# Reading the surface of Asr2155, one round at a time

This site on the cyanobacterial protein Asr2155 is largely helical, with greasy side chains scattered among acidic and basic ones. A binder must cover the nonpolar groups while accommodating the charges beside them.

Target sequence: MLGITLKETRLYHEIKEEGEKSLVLCQLTRRVGELSSEVRQRIESLSLEKLENLGEALLDFQGMADLEAWFNR

Starting minibinder, 77 residues: SRERRIERRIRREARRGFRVLPVLQDIALNIVDRLRARGEPRLAREVGRLMNRIILRLLPIIIIIVIEIVEEEEENQ

In silico complex, binder last:
């Protein structure tokens, strides 16, 4: 961090979270198909840690059933 | 205010810089799919994990570069 202020640190984290959600949603759609607004909302409400875990797990997904199984873990 | 304008500029430029990332995801998944079709599922998974990690690491790098560039340009106005 090249002299980033507290306000810039918050801005950085907000943009990072938004970007990670967008990338995970994009990749997930390729793996399991179009997501309902309810599923999108559930994913967007995940903690950053869980979102990152989903990003790694989705590589093994073959369809929507795998996502539902992941939610139930 | 000037501060809010600079923040909006940073958000806009970061989103613009992020546009390359879905393209990289698409390339990575096509490679993974081709490896699976060739009967190389373990390699496909390893490549997929590696490419995913690289793409996610680019995200914070893009944000930091954008913040530095925008703030430098605003200081020179």
């Amino acid at each position: 961090m090249l002299g980033i202020t507290l306000k810039e640190t918050r801005l950085y984290h907000e943009i990072k979270e938004e970007g990670e959600k967008s990338l995970v949603l994009c990749q997930l759609t390729r793996r399991v198909g179009e997501l309902s607004s309810e599923v999108r909302q559930r994913i967007e409400s995940l903690s950053l840690e869980k979102l990152e875990n989903l990003g790694e797990a989705l590589l093994d997904f073959q369809g929507m059933a795998d996502l539902e199984a992941w939610f139930n873990r | 205010s000037r501060e809010r304008r600079i923040e909006r500029r940073i958000r806009r430029e970061a989103r613009r810089g992020f546009r390359v990332l879905p393209v990289l995801q698409d390339i990575a998944l096509n490679i993974v799919d081709r490896l699976r079709a060739r009967g190389e599922p373990r390699l496909a998974r390893e490549v997929g994990r590696l490419m995913n990690r690289i793409i996610l690491r680019l995200l914070p790098i893009i944000i930091i570069i954008v913040i530095e560039i925008v703030e430098e340009e605003e200081e020179n106005q």

Structures and outcomes here are computed, not measured: each change is judged by how a model rates the interface it predicts. Mutations are always in the binder, and each round is compared with the running best, initially the starting design.

## Asp26Glu and Leu59Met

Q: What happens with glutamate in place of Asp26 and methionine in place of Leu59?

A: The pair is predicted to be neutral and is not kept. In helix 1, Glu26 preserves the salt bridge to target Arg30. In helix 2, Met59 still covers target Gly19 and Glu20, trading Lys16 for Leu23.

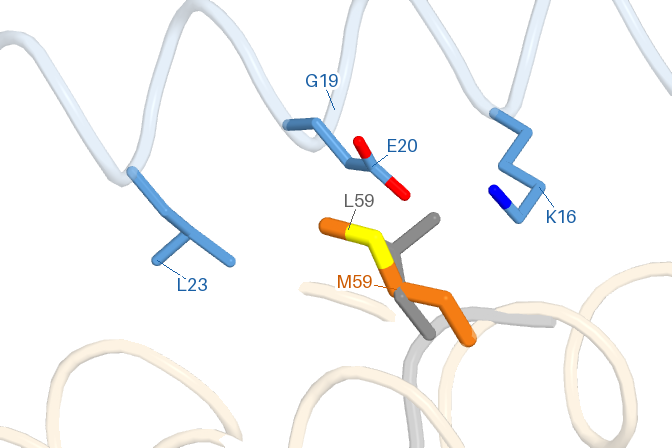
Leu59Met near target Lys16, Gly19, Glu20 and Leu23, with the old side chain gray, the new orange and the target blue. Here and below, any dashes link polar atoms that lie close in one sampled model; the text goes by what most predictions agree on, which may be fewer bonds.

## Arg49Phe and Leu59Pro

Q: What about phenylalanine in place of Arg49 and proline in place of Leu59?

A: This variant scores far below the running best and is dropped. The model cannot place it reliably, so its contacts are unknown. Arg49 only grazes the target beforehand, whereas Leu59 rests against it. Proline plausibly disrupts helix 2, though phenylalanine may contribute.

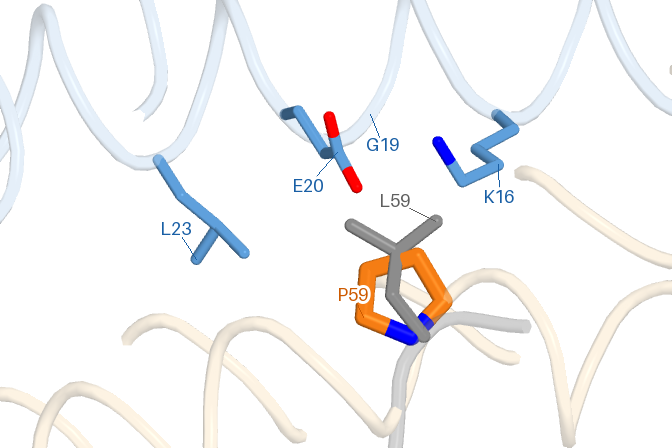
Leu59Pro with target Lys16, Gly19, Glu20 and Leu23.

## Glu3Arg and Arg15Thr

Q: How do arginine in place of Glu3 and threonine in place of Arg15 fare?

A: They come out level in the prediction and are set aside. Helix 1 loses its salt bridges to target Lys7 and Glu18, suggesting that neither is essential.

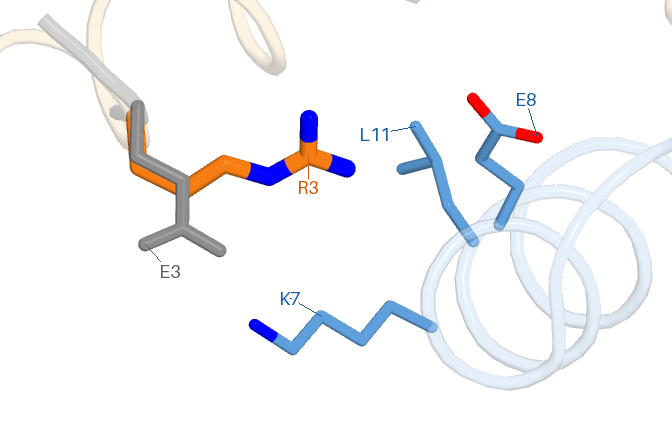
Glu3Arg with target Lys7, Glu8 and Leu11.

## Pro22Asn and Pro60Ser

Q: What follows from asparagine in place of Pro22 and serine in place of Pro60?

A: The design is predicted to bind more tightly and becomes the running best. Ser60 keeps proline's contact with target Tyr12 and adds a hydrogen bond. Asn22 only brushes target Ser22, Leu23 and Cys26, where proline leans on Leu23. Removing a proline from each helix may also steady the backbone; the contributions cannot be separated.

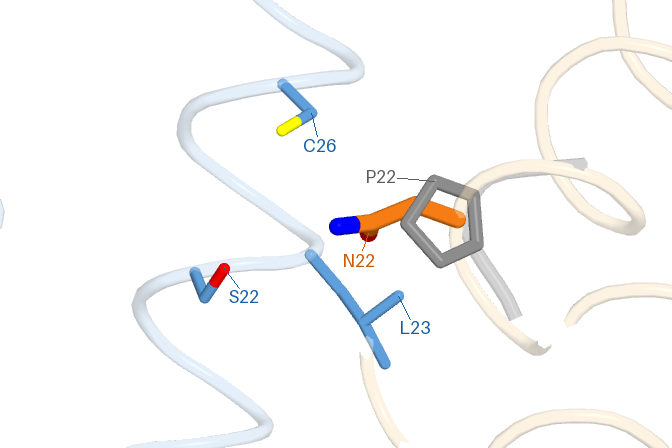
Pro22Asn with target Ser22, Leu23 and Cys26.

## Leu29Met and Glu68Asp

Q: How about methionine in place of Leu29 and aspartate in place of Glu68?

A: Predicted binding is about the same, so neither stays. Met29, in helix 1, keeps target Arg30 and exchanges Gln27 for Arg31 and Leu59, perhaps an even trade. The shorter Asp68 loses touch with target Leu2.

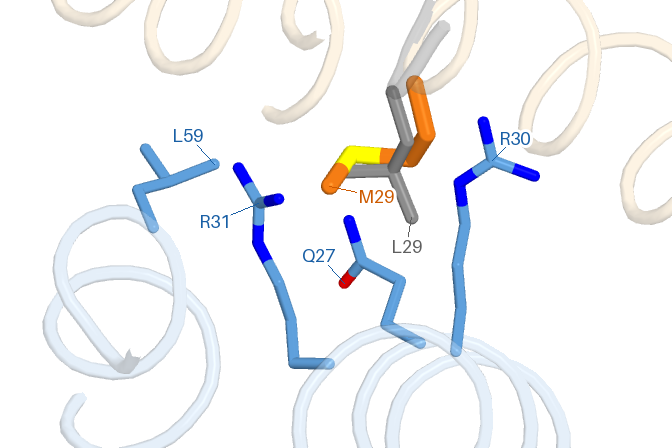
Leu29Met with target Gln27, Arg30, Arg31 and Leu59.

## Asp26Asn and Arg45Asn

Q: What does asparagine in place of both Asp26 and Arg45 do?

A: It is predicted to be neutral, and the running best stands. Asn26 hardly reaches target Arg30, while Asn45, in helix 2, hydrogen-bonds to target Asp60. Both replace salt bridges, which may be worth little when exposed to water.

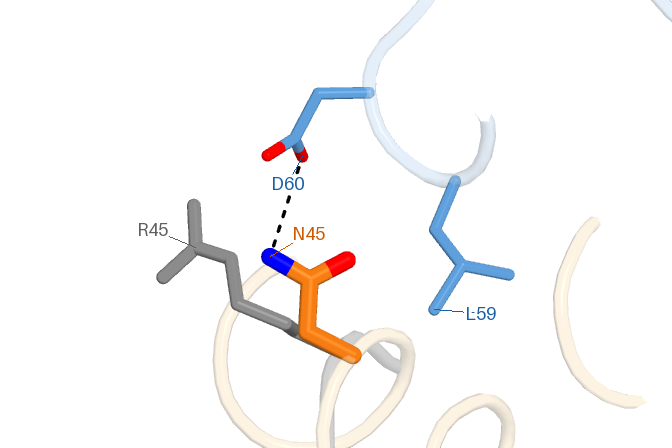
Arg45Asn with target Leu59 and Asp60.

## Asp26Gln and Asp33Asn

Q: And glutamine in place of Asp26, with asparagine in place of Asp33?

A: The variant scores alongside the running best and is not adopted. Gln26 lies against target Arg30, and Asn33 hydrogen-bonds to target Arg31. Neutral amides apparently serve these arginines as well as acids do.

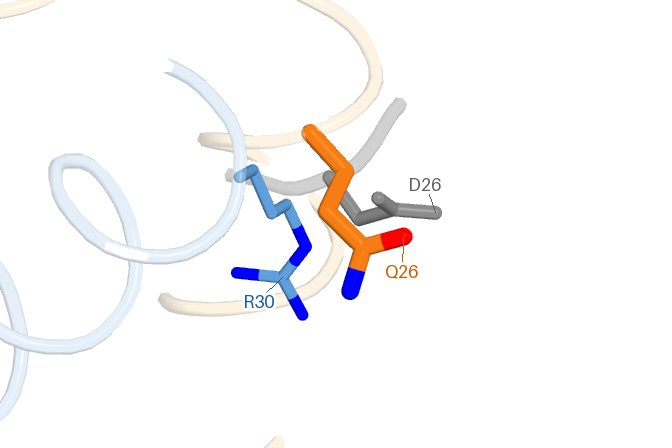
Asp26Gln with target Arg30.

## Phe18Met and Asp26Asn

Q: What comes of methionine in place of Phe18 and asparagine in place of Asp26?

A: The prediction hardly moves, and both are left behind. Met18, in helix 1, retains target Gly19 but loses Ile15. Asn26 trades the salt bridge with target Arg30 for a backbone hydrogen bond, and binder Asn30 also bonds to that arginine, possibly compensating.

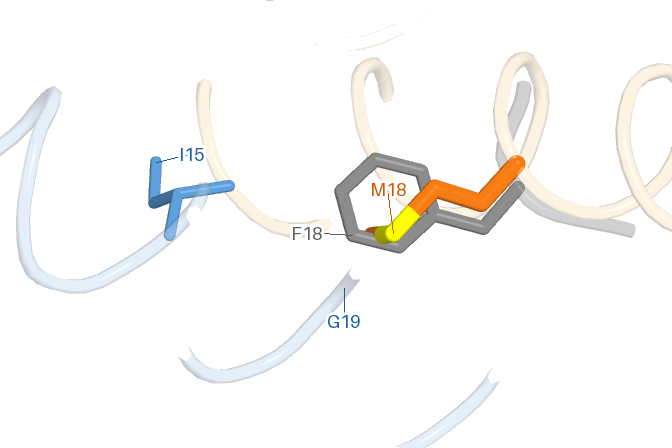
Phe18Met with target Ile15 and Gly19.

## Ala28Val and Glu71Leu

Q: How do valine in place of Ala28 and leucine in place of Glu71 fare?

A: They come out ahead in the prediction and are carried forward. Late in helix 2, Glu71 sits near another acid, target Glu8; leucine nestles against it instead, probably relieving repulsion. Val28, in helix 1, adds a light touch on target Gln27 and may share the credit.

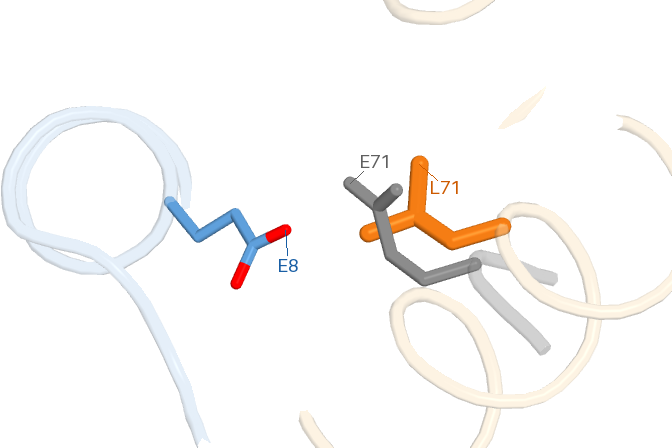
Glu71Leu with target Glu8.

## Arg11Thr and Arg53Lys

Q: What about threonine in place of Arg11 and lysine in place of Arg53?

A: The pair is predicted to be neutral and is not kept. Thr11 gives up a salt bridge to target Glu14 and close contact with Ile15, while Lys53 newly skims target Glu56. That bridge also seems dispensable.

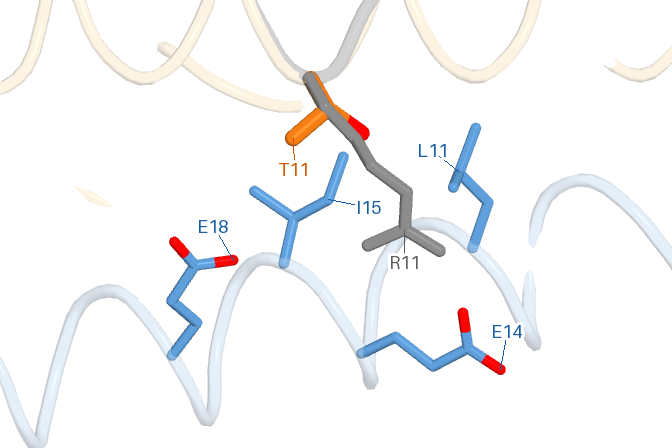
Arg11Thr with target Leu11, Glu14, Ile15 and Glu18.

## Gln25Gly and Asp26Leu

Q: What happens with glycine in place of Gln25 and leucine in place of Asp26?

A: This design is expected to be a stronger binder and becomes the running best. Leu26 forgoes the salt bridge but covers target Cys26 and Arg30, whose long stem suits a nonpolar partner. Gly25 loses glutamine's contacts with target Leu23 yet keeps a backbone hydrogen bond to Gln27. Its small size may let helix 1 settle closer, but neither mutation is tested alone.

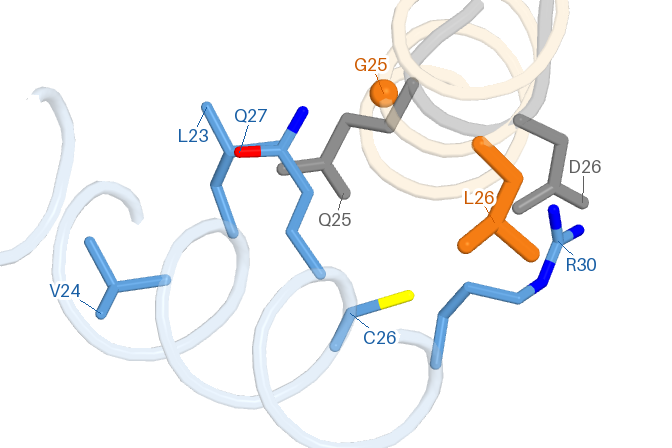
Gln25Gly and Asp26Leu with target Leu23, Val24, Cys26, Gln27 and Arg30.

## Gly25His and Arg45His

Q: What does histidine in place of both Gly25 and Arg45 do?

A: The variant is predicted to bind more weakly and is dropped. His25 presses on target Gln27 and hydrogen-bonds to it; His45 replaces the salt bridge to target Asp60 with a hydrogen bond. Binder Arg11, Phe18 and Leu29 each lose a contact. Since asparagine is tolerated at 45, bulk at 25 is the likelier cause.

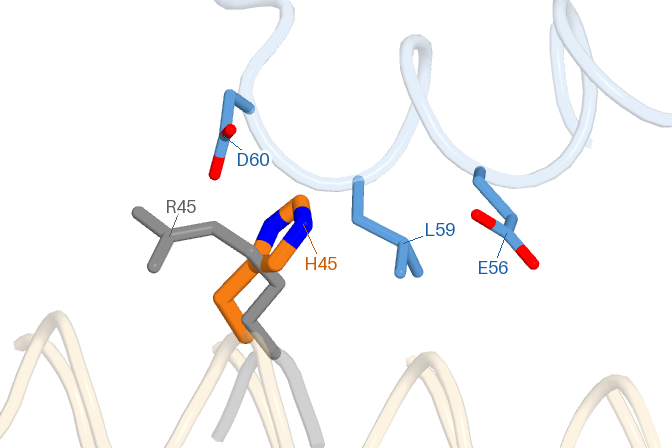
Arg45His with target Glu56, Leu59 and Asp60.

## Asn30Gln and Arg45Met

Q: How about glutamine in place of Asn30 and methionine in place of Arg45?

A: They score level with the running best, which stays. Gln30 loses the hydrogen bond to target Arg30. Met45 rests on target Leu59 and Asp60, so nonpolar contact may substitute for the salt bridge.

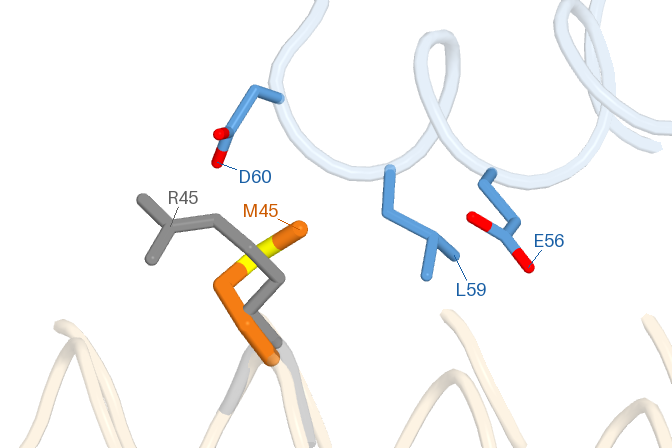
Arg45Met with target Glu56, Leu59 and Asp60.

## Ile10Val and Ser60Thr

Q: And valine in place of Ile10, with threonine in place of Ser60?

A: Predicted binding is essentially unchanged, and neither is retained. Val10 keeps target Leu11 and adds Ile15. Thr60 lies against target Tyr12 and Lys16 without serine's hydrogen bond, suggesting that bond is optional.

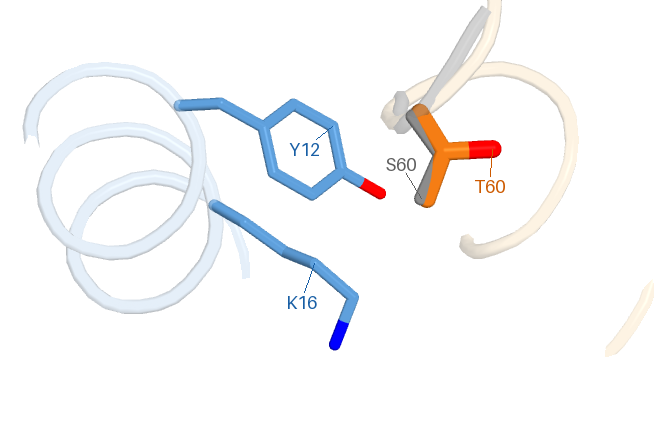
Ser60Thr with target Tyr12 and Lys16.

## Arg45Lys and Leu59Gln

Q: What comes of lysine in place of Arg45 and glutamine in place of Leu59?

A: The prediction is a tie, so the running best holds. Lys45 preserves the bridge to target Asp60. Gln59 loses target Lys16 but hydrogen-bonds to the backbone of Gly19 and Glu20. Position 59 seems to accept polar or nonpolar helix formers.

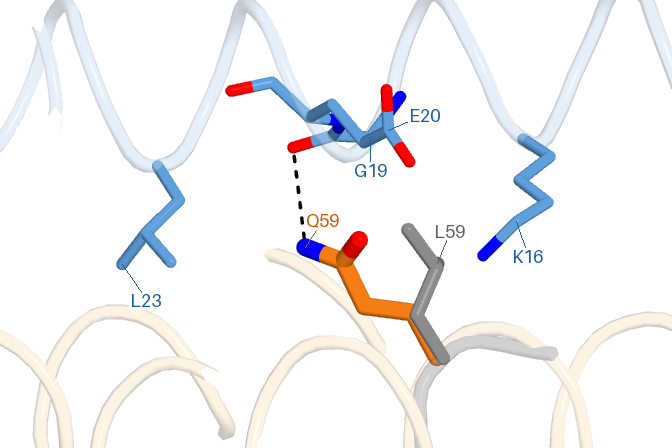
Leu59Gln with target Lys16, Gly19, Glu20 and Leu23.

## Glu7Phe and Leu21Tyr

Q: How do phenylalanine in place of Glu7 and tyrosine in place of Leu21 fare?

A: They are predicted to be neutral and are set aside. Phe7 removes an acid near target Glu14 and spreads over Lys7, Glu8 and Leu11. Tyr21, like leucine, scarcely meets target Leu23. The contacts do not explain the lack of gain.

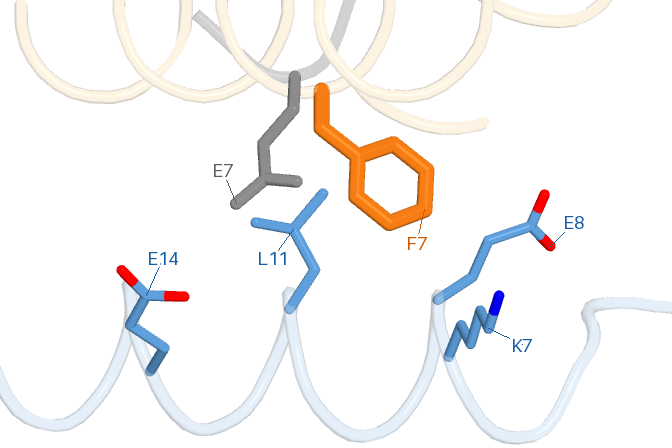
Glu7Phe with target Lys7, Glu8, Leu11 and Glu14.

## Leu29Phe and Ile67Phe

Q: What does phenylalanine in place of both Leu29 and Ile67 do?

A: It comes out behind in the prediction and is dropped. Phe29 additionally reaches target Leu58 and Leu59, and Phe67 extends from target Tyr12 to Glu8 and Leu11. However, binder Leu56, Ser60 and Leu71 lose packing, suggesting that one or both rings displace helix 2.

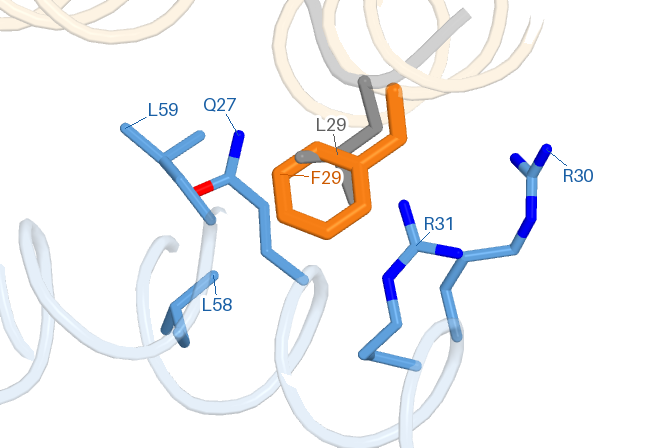
Leu29Phe with target Gln27, Arg30, Arg31, Leu58 and Leu59.

## What Asr2155 wants from a binder

The overall best carries Asn22, Gly25, Leu26, Val28, Ser60 and Leu71. It scores far above the starting design, with a confidently predicted interface.

Final sequence: SRERRIERRIRREARRGFRVLNVLGLIVLNIVDRLRARGEPRLAREVGRLMNRIILRLLSIIIIIVIEIVLEEEENQ

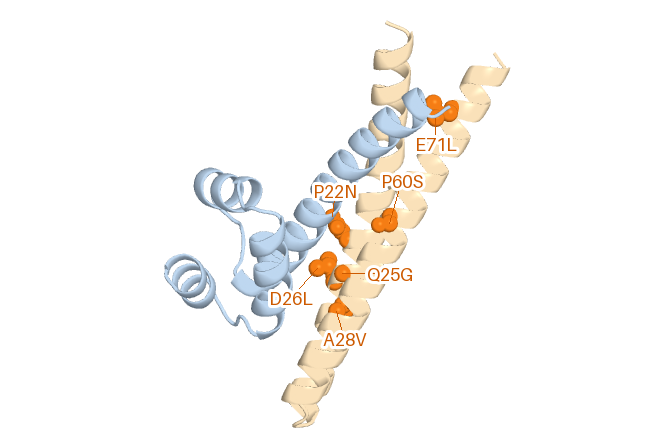
The final complex, with the target pale blue, the binder pale orange and side chains changed from the start as orange spheres.

The predictions favor a largely nonpolar contact surface. Binder Ile63, Ile64 and Ile67 gather around target Tyr12, alongside a small hydroxyl side chain at 60. Binder Ile10 and Phe18 cover target Leu11 and Ile15, and binder Leu56 meets target Leu23. Leucines at binder 26 and 29 suit the target stretch from Cys26 to Arg31, accompanied by glycine at 25. Opposite target Glu8, the favored design has leucine at 71 rather than an acid.

The salt bridges appear negotiable, with binder 45 accepting basic, amide or nonpolar side chains. The predictions argue against prolines within the helices, histidines at 25 and 45 together, and paired aromatic rings at 29 and 67. Because mutations come in pairs, these preferences remain inferences.